The target is the recombination enhancement RecA-dependent nuclease, or possibly one domain of it.

Target sequence: MATKAEKEWMNRVSEIGCIVCLNEYGEGSPAEMHHVNAHGMGLRSDNYSVIPLCPAHHRTGGHGVAVHAGKETWEKRFGYEIDLLEQVREILNA

Starting antibody Fv, with heavy (H:) and light (L:) chains each numbered sequentially and unprefixed residues belonging to the target: VH: EVQLVESGGGLVQPGGSLRLSCAASGFNILYNYMHWVRQAPGKGLEWVAAIDADGGRTYYADSVKGRFTISADTSKNTAYLQMNSLRAEDTAVYYCSRSYYVPYFQVWGQGTLVTVSS VL: DIQMTQSPSSLSASVGDRVTITCRASQDIDRGLAWYQQKPGKAPKLLIYSATKLKSGVPSRFSGSRSGTDFTLTISSLQPEDFATYYCQQAYSTSITFGQGTKVEIK

Computed backbone of the complex, before any changes:
Amino acid sequence: MATKAEKEWMNRVSEIGCIVCLNEYGEGSPAEMHHVNAHGMGLRSDNYSVIPLCPAHHRTGGHGVAVHAGKETWEKRFGYEIDLLEQVREILNA
Amino acid sequence: EVQLVESGGGLVQPGGSLRLSCAASGFNILYNYMHWVRQAPGKGLEWVAAIDADGGRTYYADSVKGRFTISADTSKNTAYLQMNSLRAEDTAVYYCSRSYYVPYFQVWGQGTLVTVSS
Amino acid sequence: DIQMTQSPSSLSASVGDRVTITCRASQDIDRGLAWYQQKPGKAPKLLIYSATKLKSGVPSRFSGSRSGTDFTLTISSLQPEDFATYYCQQAYSTSITFGQGTKVEIK
């Protein structure tokens, strides 16, 4: 269950729109939240570690388009999740 | 404008204590890890401690474990470093910084000097 | 702890020179490597994160590369404002460590 602070953060992130669409086409699209894990890298990740992805880039777009359909191929094409997270946080100046 | 301002440095005798403050503005420390990084005169950078300001999870360099305590007060948007049992080798400029959970130190304060000397 | 061995400890160079600084990690750190620039009396400034990603606002003459556990900061054409000390830092483990620093001086 998300706290008030987590919901407020997710609202700010959603206003960016899909970060992949922004990078590829210059404008974001309506997005859902994708949680990023460092997979043993860095300090312990928190509930603010989200990037905004449209449904196609998140889950429905198939292999090479959706992160849930093949993360390694997706990252080769669109950038590493953890780097996109850094970009999102830089955009929000948080 | 994102800014970090350290304060509380000064001259202290060995075995003494000192409390540093890092006041943040332009961002909410709640969403960040806060760090202390120190630099002895003429020497390199040494990471000291980190805190997840929301959950309170802390990390310390071996050189300060048991002597230093990092803390955060999100209502004041301020991080602190309580330094006890100070030694001459703790003499340094202490910088405050922020990161996300991958600790790239994006923003730094100006530093505050701590001198530990008899 | 992960040791970060930086080389050289200092170098002298002229404006316009290509400068290369290396940093070796004592174990695999994936891409978890940052580079910082520090001028006397000032706080460090982040240049490169994730081994190769340029921080916004940093001039494009700075670049980072990785080959296994060997990391390189390159300044393609040294400018007067680039005379400083440079540090690498691993961001991989919870025991965060820096290299010893490389001082870049005017020849």

Every structure and binding effect described here was predicted by computation, not measured.

## Step 1: H:R57Y and H:Y100T

In CDR-H2, H:R57 lay against the like-charged R44. In CDR-H3, H:Y100 packed against E86, R89 and A94 and hydrogen-bonded to the R89 backbone.

Replacing them with tyrosine and threonine, respectively, was predicted to weaken binding greatly, and no reliable pose emerged. Threonine was probably too short to cover the helix as the ring had, which may have outweighed any relief of repulsion at R44.

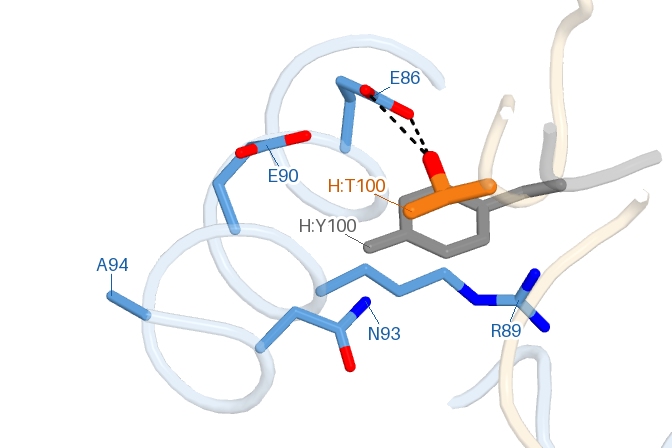
H:Y100T near E86, R89 and A94, with the old side chain gray, the new one orange and target residues blue. The close-ups each come from a single predicted structure, whose polar contacts are dashed; the discussion ignores those that don't recur across predictions.

## Step 2: H:Y31H and L:K55L

H:Y31 in CDR-H1 rested on W9 and Y48 and made a backbone hydrogen bond to R89. L:K55 in CDR-L2 formed a salt bridge with E90.

The modelled interface deteriorated sharply, leaving the placement uncertain. Histidine offered the aromatic patch a smaller, more polar ring, and leucine could not pair with a carboxylate, so either swap could have been responsible.

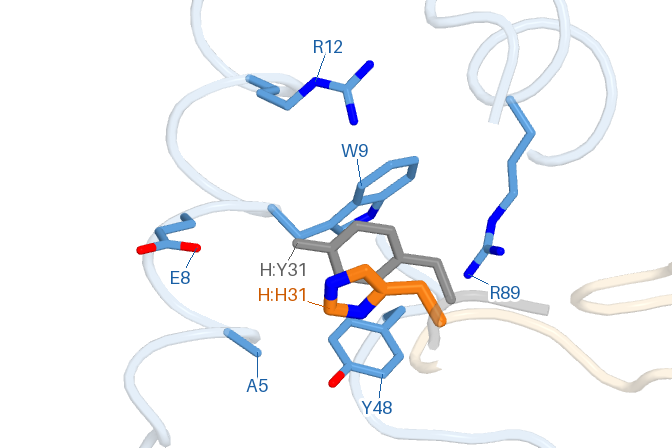
H:Y31H overlaid on the earlier pose, near W9, Y48 and R89.

## Step 3: H:Y101K and H:Q106R

Both swaps fell in CDR-H3. H:Y101 packed against A38, L43, R44, S45, S49, I82 and L85, with a main-chain hydrogen bond to L43. H:Q106 hydrogen-bonded to E86.

The pair was predicted to strengthen binding, and both swaps were carried forward. H:K101 formed a salt bridge with D46, hydrogen-bonded to the backbones of M41 and L43, and packed against A38, M41, R44 and L85. H:R106 formed a salt bridge with E86. The pose shifted, bringing H:Y33, H:H35 and H:Y59 onto M41, while H:Y33 lost its contacts with L43 and R44, and H:N32 its bond to A94. Charge pairing and the enclosure of M41 plausibly explained the gain, although the swaps were not tested separately.

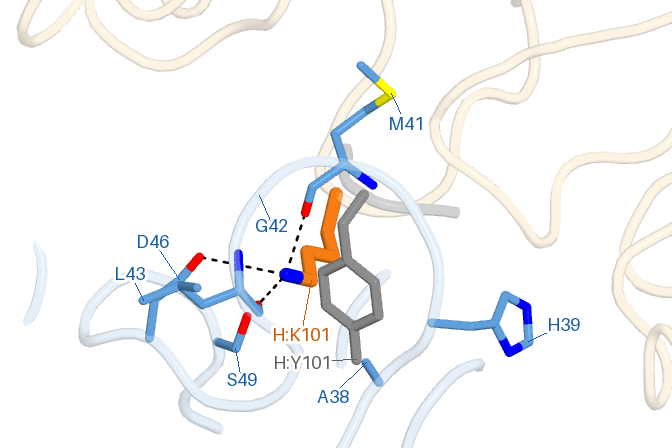
H:Y101K with A38, M41, L43 and D46.

## Step 4: H:Y59I and L:S50L

H:Y59 in CDR-H2 packed against M41 and hydrogen-bonded to the G42 backbone, while L:S50 in CDR-L2 hydrogen-bonded to D83.

A large loss of affinity was expected relative to the best design so far, and the complex could not be modelled with confidence. Both swaps removed a hydroxyl, probably leaving polar target groups facing hydrocarbon.

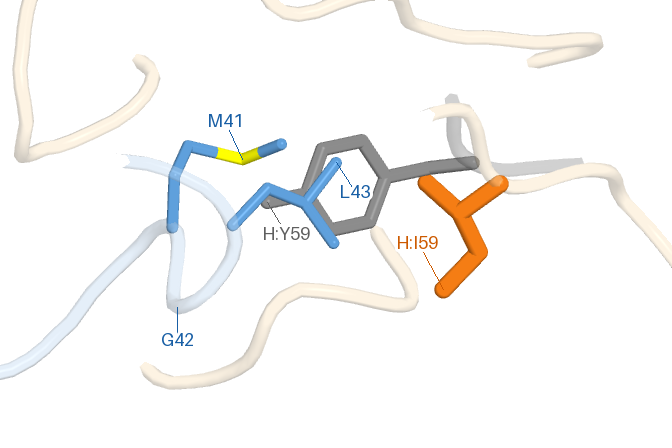
H:Y59I beside M41, G42 and L43.

## Step 5: H:Y33K and H:H35L

The rings of H:Y33 and H:H35, both in CDR-H1, lay against M41.

With lysine and leucine in their places, binding was predicted to weaken severely, and no dependable pose was found. Methionine packs well against aromatic rings, so removing both and introducing a charge may have dismantled its pocket.

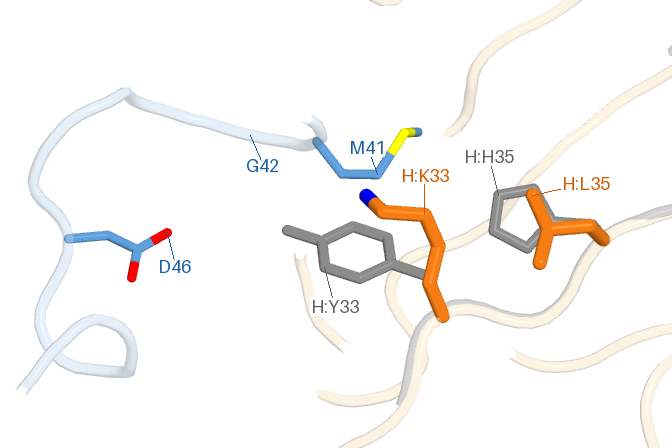
H:Y33K and H:H35L overlaid on the earlier pose, near M41, G42 and D46.

## Step 6: H:N32S and H:S99R

H:N32 in CDR-H1 hydrogen-bonded to N93, and H:S99 in CDR-H3 only grazed M41.

These swaps made the modelled interface deteriorate badly, with no trustworthy arrangement of the partners. Serine may have fallen short of N93, or the bulky, charged arginine may have crowded M41.

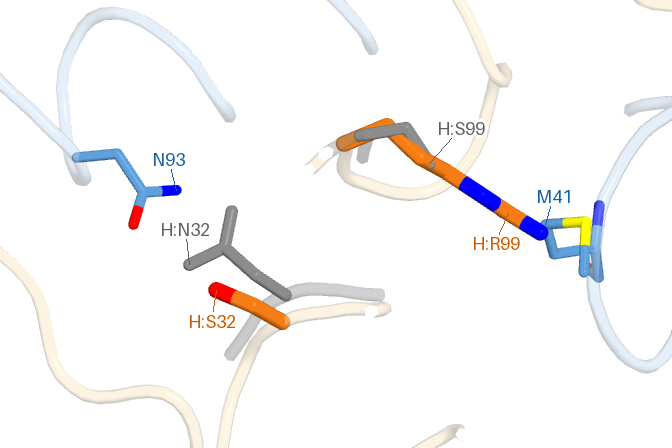
H:N32S and H:S99R overlaid on the earlier pose, with M41 and N93.

## Step 7: H:Y33A and L:R31K

H:Y33 formed part of the surface around M41, and L:R31 in CDR-L1 packed against Y80.

The combination was expected to reduce affinity greatly and gave no convincing pose. Alanine presumably left a gap beside M41. Lysine preserved the light-chain charge but lacked arginine's flat guanidinium group, which can lie against a ring such as Y80.

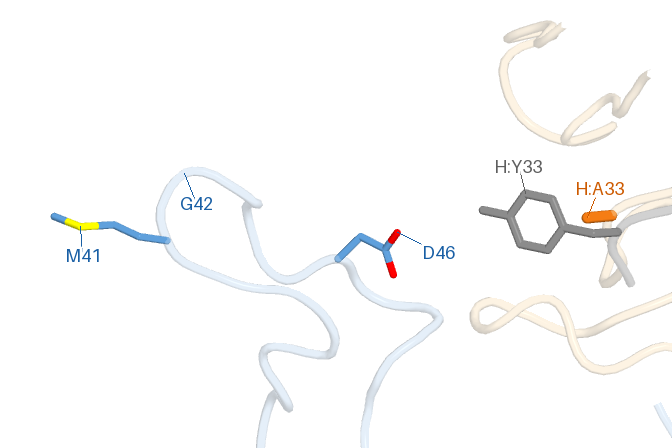
H:Y33A near M41, G42 and D46.

## Step 8: H:Y31V and L:Y92H

H:Y31 covered W9 and Y48. L:Y92 in CDR-L3 packed against H39 and shared a main-chain hydrogen bond with G40.

Predicted binding weakened sharply, and the binder's position was unresolved. Both swaps shrank a tyrosine, so lost packing at either site was a plausible cause. Valine in particular offered little reach toward the target's aromatic side chains.

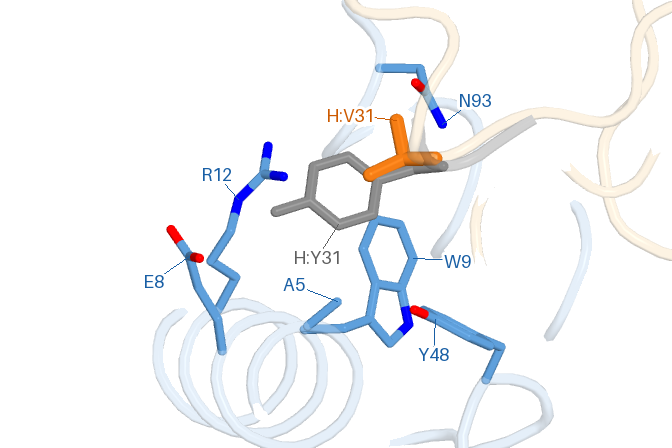
H:Y31V overlaid on the earlier pose, near W9, R12 and Y48.

## Step 9: L:K53L and L:Y92G

L:K53 in CDR-L2 lay against D83, while L:Y92 held the target loop at H39 and G40.

The modelled interface deteriorated severely, and no pose was credible. Leucine removed a positive charge beside an acidic residue. Glycine could in principle have kept the main-chain bond, but it had no side chain to offer H39 and may have loosened CDR-L3.

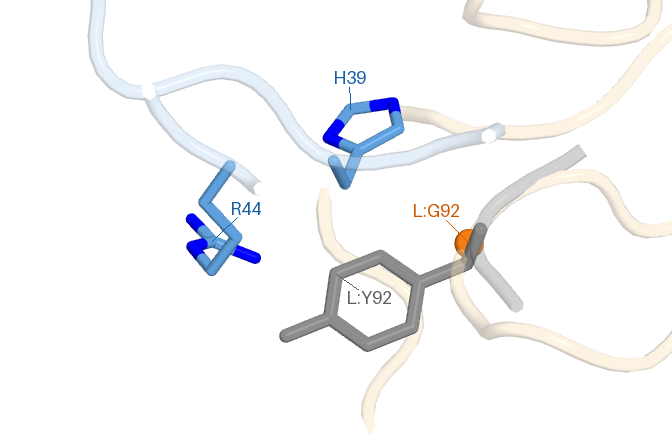
L:Y92G overlaid on the earlier pose, with H39 and R44.

## Step 10: H:Y33I and L:G32Y

H:Y33 packed against M41, whereas L:G32 in CDR-L1 made only marginal contact with H39.

This pair was expected to reduce affinity and was not kept. H:I33 still touched M41, and L:Y32 packed against H39. H:A50 and L:I96 also reached M41, and L:Y92 gained a backbone hydrogen bond to H39. However, H:K101 lost its packing against M41 and L85, and H:P103 lost M41. The added contacts apparently did not compensate for the looser hold of CDR-H3.

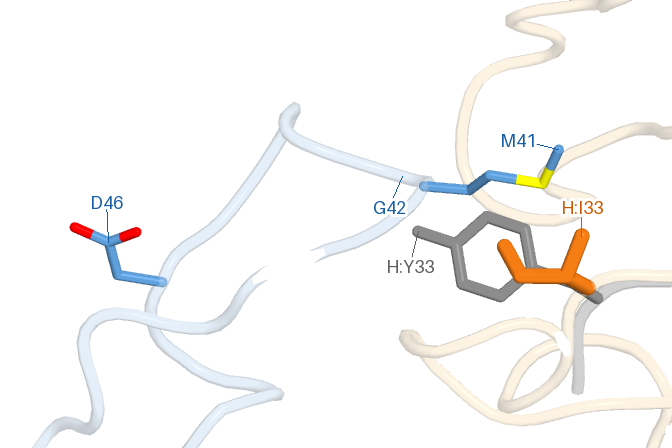
H:Y33I beside M41, G42 and D46.

## Step 11: H:Y31H and H:K101E

H:Y31 packed against W9 and Y48. H:K101 paired with D46 and bonded to the loop backbone at M41 and L43.

The swaps were predicted to weaken binding. H:H31 kept its contacts with Y48 and R89 but lost W9. H:E101 gave up D46 and the loop backbone, instead forming a salt bridge with R89 and a hydrogen bond with S49, close to the like-charged E86. H:Y59 and L:Y92 also lost their bonds to the loop. Charge reversal probably released this loop, although the smaller H:31 ring may have contributed.

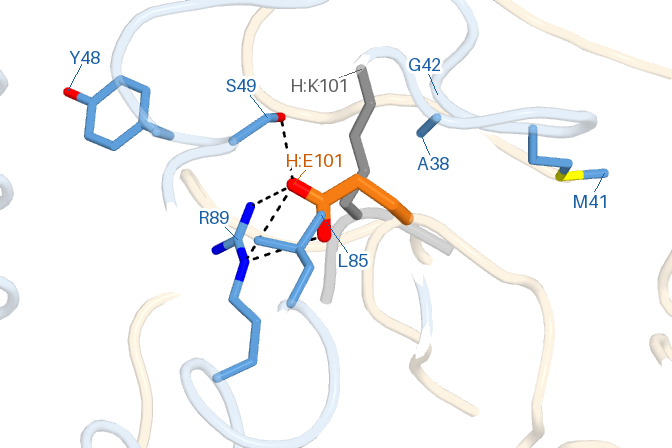
H:K101E with M41, S49, L85 and R89.

## Step 12: H:Y31W and H:R57S

H:Y31 sat on W9 and Y48, with its backbone bonded to R89. H:R57, since the earlier shift in pose, had only brushed G42 and L43.

The modelled interface improved, and this variant became the best design so far. H:W31 retained the tyrosine's contacts and extended to E8, while H:S57 made no persistent contact. The broader indole likely covered more of the helix, but removing a little-used arginine may also have helped.

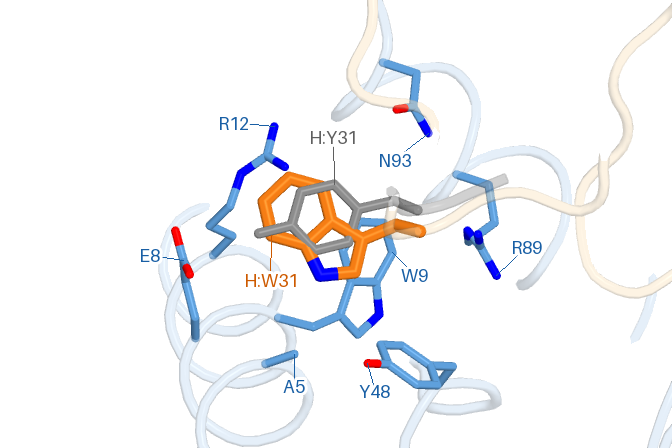
H:Y31W with E8, W9, Y48 and R89.

## Step 13: H:V102K and L:S50N

H:V102 in CDR-H3 packed against H39 and I82, and L:S50 hydrogen-bonded to D83.

Affinity was expected to fall steeply, with no well-defined pose. A long, charged lysine probably suited the site beside I82 poorly. Asparagine could still donate a hydrogen bond, but perhaps not with serine's geometry.

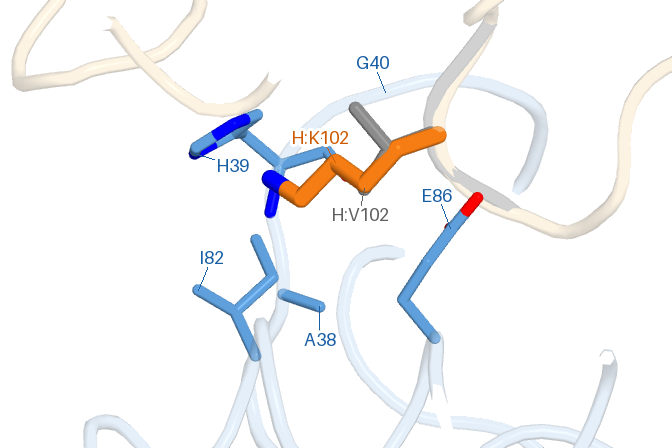
H:V102K overlaid on the earlier pose, near H39, I82 and E86.

## Step 14: H:V102F and H:R106H

H:V102 lay against H39 and I82. H:R106, in the best design so far, formed salt bridges with both E86 and E90.

The two swaps were predicted to weaken binding greatly. H:F102 gained contacts with A38, G40 and L85, but H:K101 lost packing against A38 and M41, and H:P103 lost G40. H:H106 hydrogen-bonded to E86 and touched E90 without either salt bridge, though L:K55 paired with E90. The larger ring may have displaced its neighbours, while the mostly neutral histidine was probably a poor substitute for arginine.

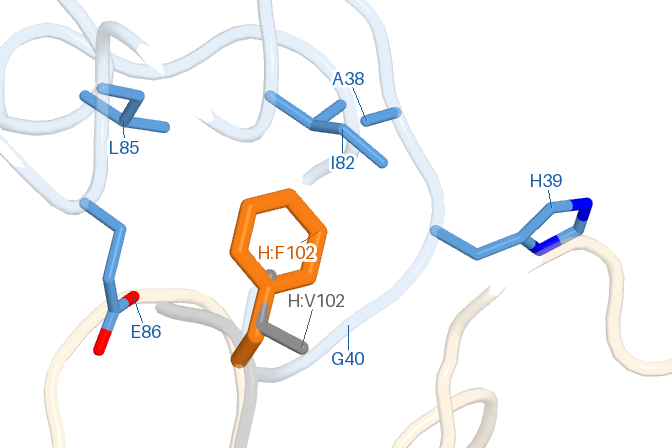
H:V102F among A38, H39, G40, I82 and L85.

## Step 15: H:W31Y and H:K101Y

These swaps restored two starting residues. H:W31 had covered E8, W9 and Y48, and H:K101 had engaged D46 and the M41 loop.

The modelled interface deteriorated markedly. H:Y31 lost E8 and touched A94. H:Y101 made extensive contacts, including G42, R44, Y48, S49, L85 and R89, but none with D46 or M41. H:V102 lost H39 and H:P103 lost G40. The result suggested that holding the loop mattered more than broad packing, though the two reversions could not be separated.

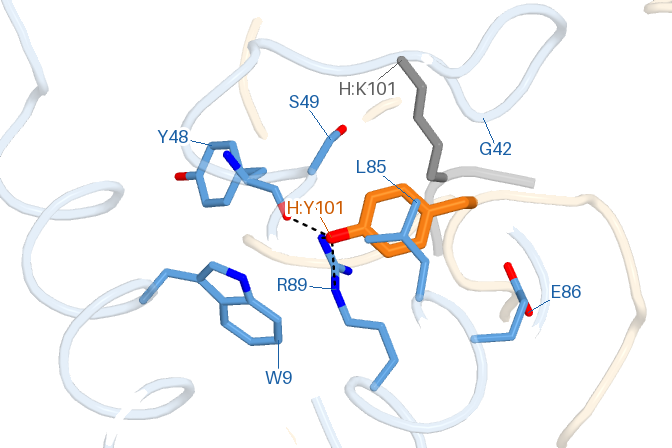
H:K101Y with G42, Y48, S49, L85 and R89.

## Step 16: H:P103I and L:Y92R

H:P103 in CDR-H3 packed against G40 and M41, and L:Y92 engaged the adjacent H39 and G40.

Here the swaps were expected to reduce affinity severely, and the pose was indeterminate. Losing proline may have relaxed the shape of CDR-H3, while arginine replaced an aromatic partner for H39 with a flexible, charged one.

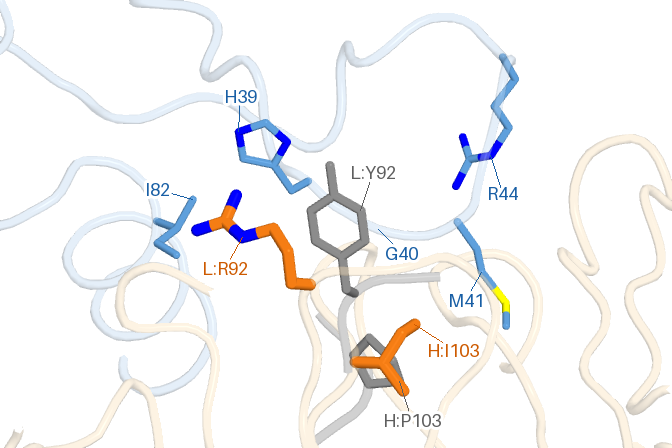
H:P103I and L:Y92R near H39, G40, M41 and R44.

## What the predictions favor

The best design overall came from step 12 and carried H:Y31W, H:R57S, H:Y101K and H:Q106R. It was predicted to bind more strongly than the starting Fv, with a confidently modelled interface.

Final sequence: VH: EVQLVESGGGLVQPGGSLRLSCAASGFNILWNYMHWVRQAPGKGLEWVAAIDADGGSTYYADSVKGRFTISADTSKNTAYLQMNSLRAEDTAVYYCSRSYKVPYFRVWGQGTLVTVSS VL: DIQMTQSPSSLSASVGDRVTITCRASQDIDRGLAWYQQKPGKAPKLLIYSATKLKSGVPSRFSGSRSGTDFTLTISSLQPEDFATYYCQQAYSTSITFGQGTKVEIK

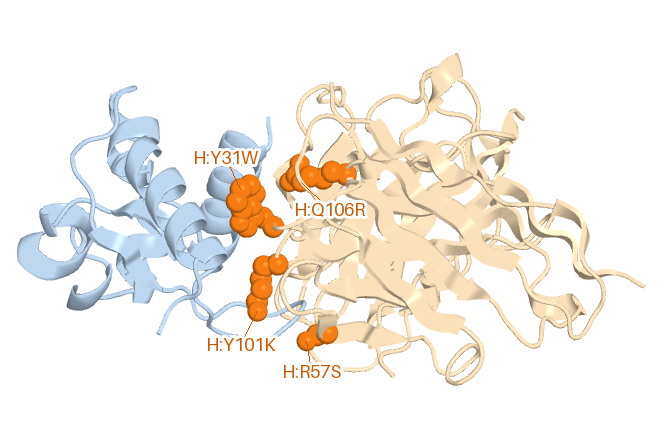
The final complex, with the target pale blue, the binder pale orange and side chains that differ from the start as orange spheres.

Because all swaps came in pairs, preferences at single positions remained inferences. The predictions favored a close hold on the target loop from A38 to D46. Lysine at H:101 reached D46 and the loop backbone, while H:Y33, H:H35, H:Y59 and H:P103 surrounded M41. Tyrosine at L:92 and a compact valine at H:102 met H39.

Along the helix bearing D83, E86 and E90, they favored positive charge and hydrogen-bond donors: arginine at H:106, lysine at L:53 and serine at L:50, with the H:Y100 ring packed alongside. The patch formed by E8, W9 and Y48 suited a large aromatic residue at H:31, with tryptophan in the best design.

The changes to avoid, on these predictions, were shrinking the rings at H:31, H:100 and L:92 or around M41, putting glutamate or tyrosine at H:101, enlarging H:102, and removing positive charges or hydroxyls that faced the acidic helix.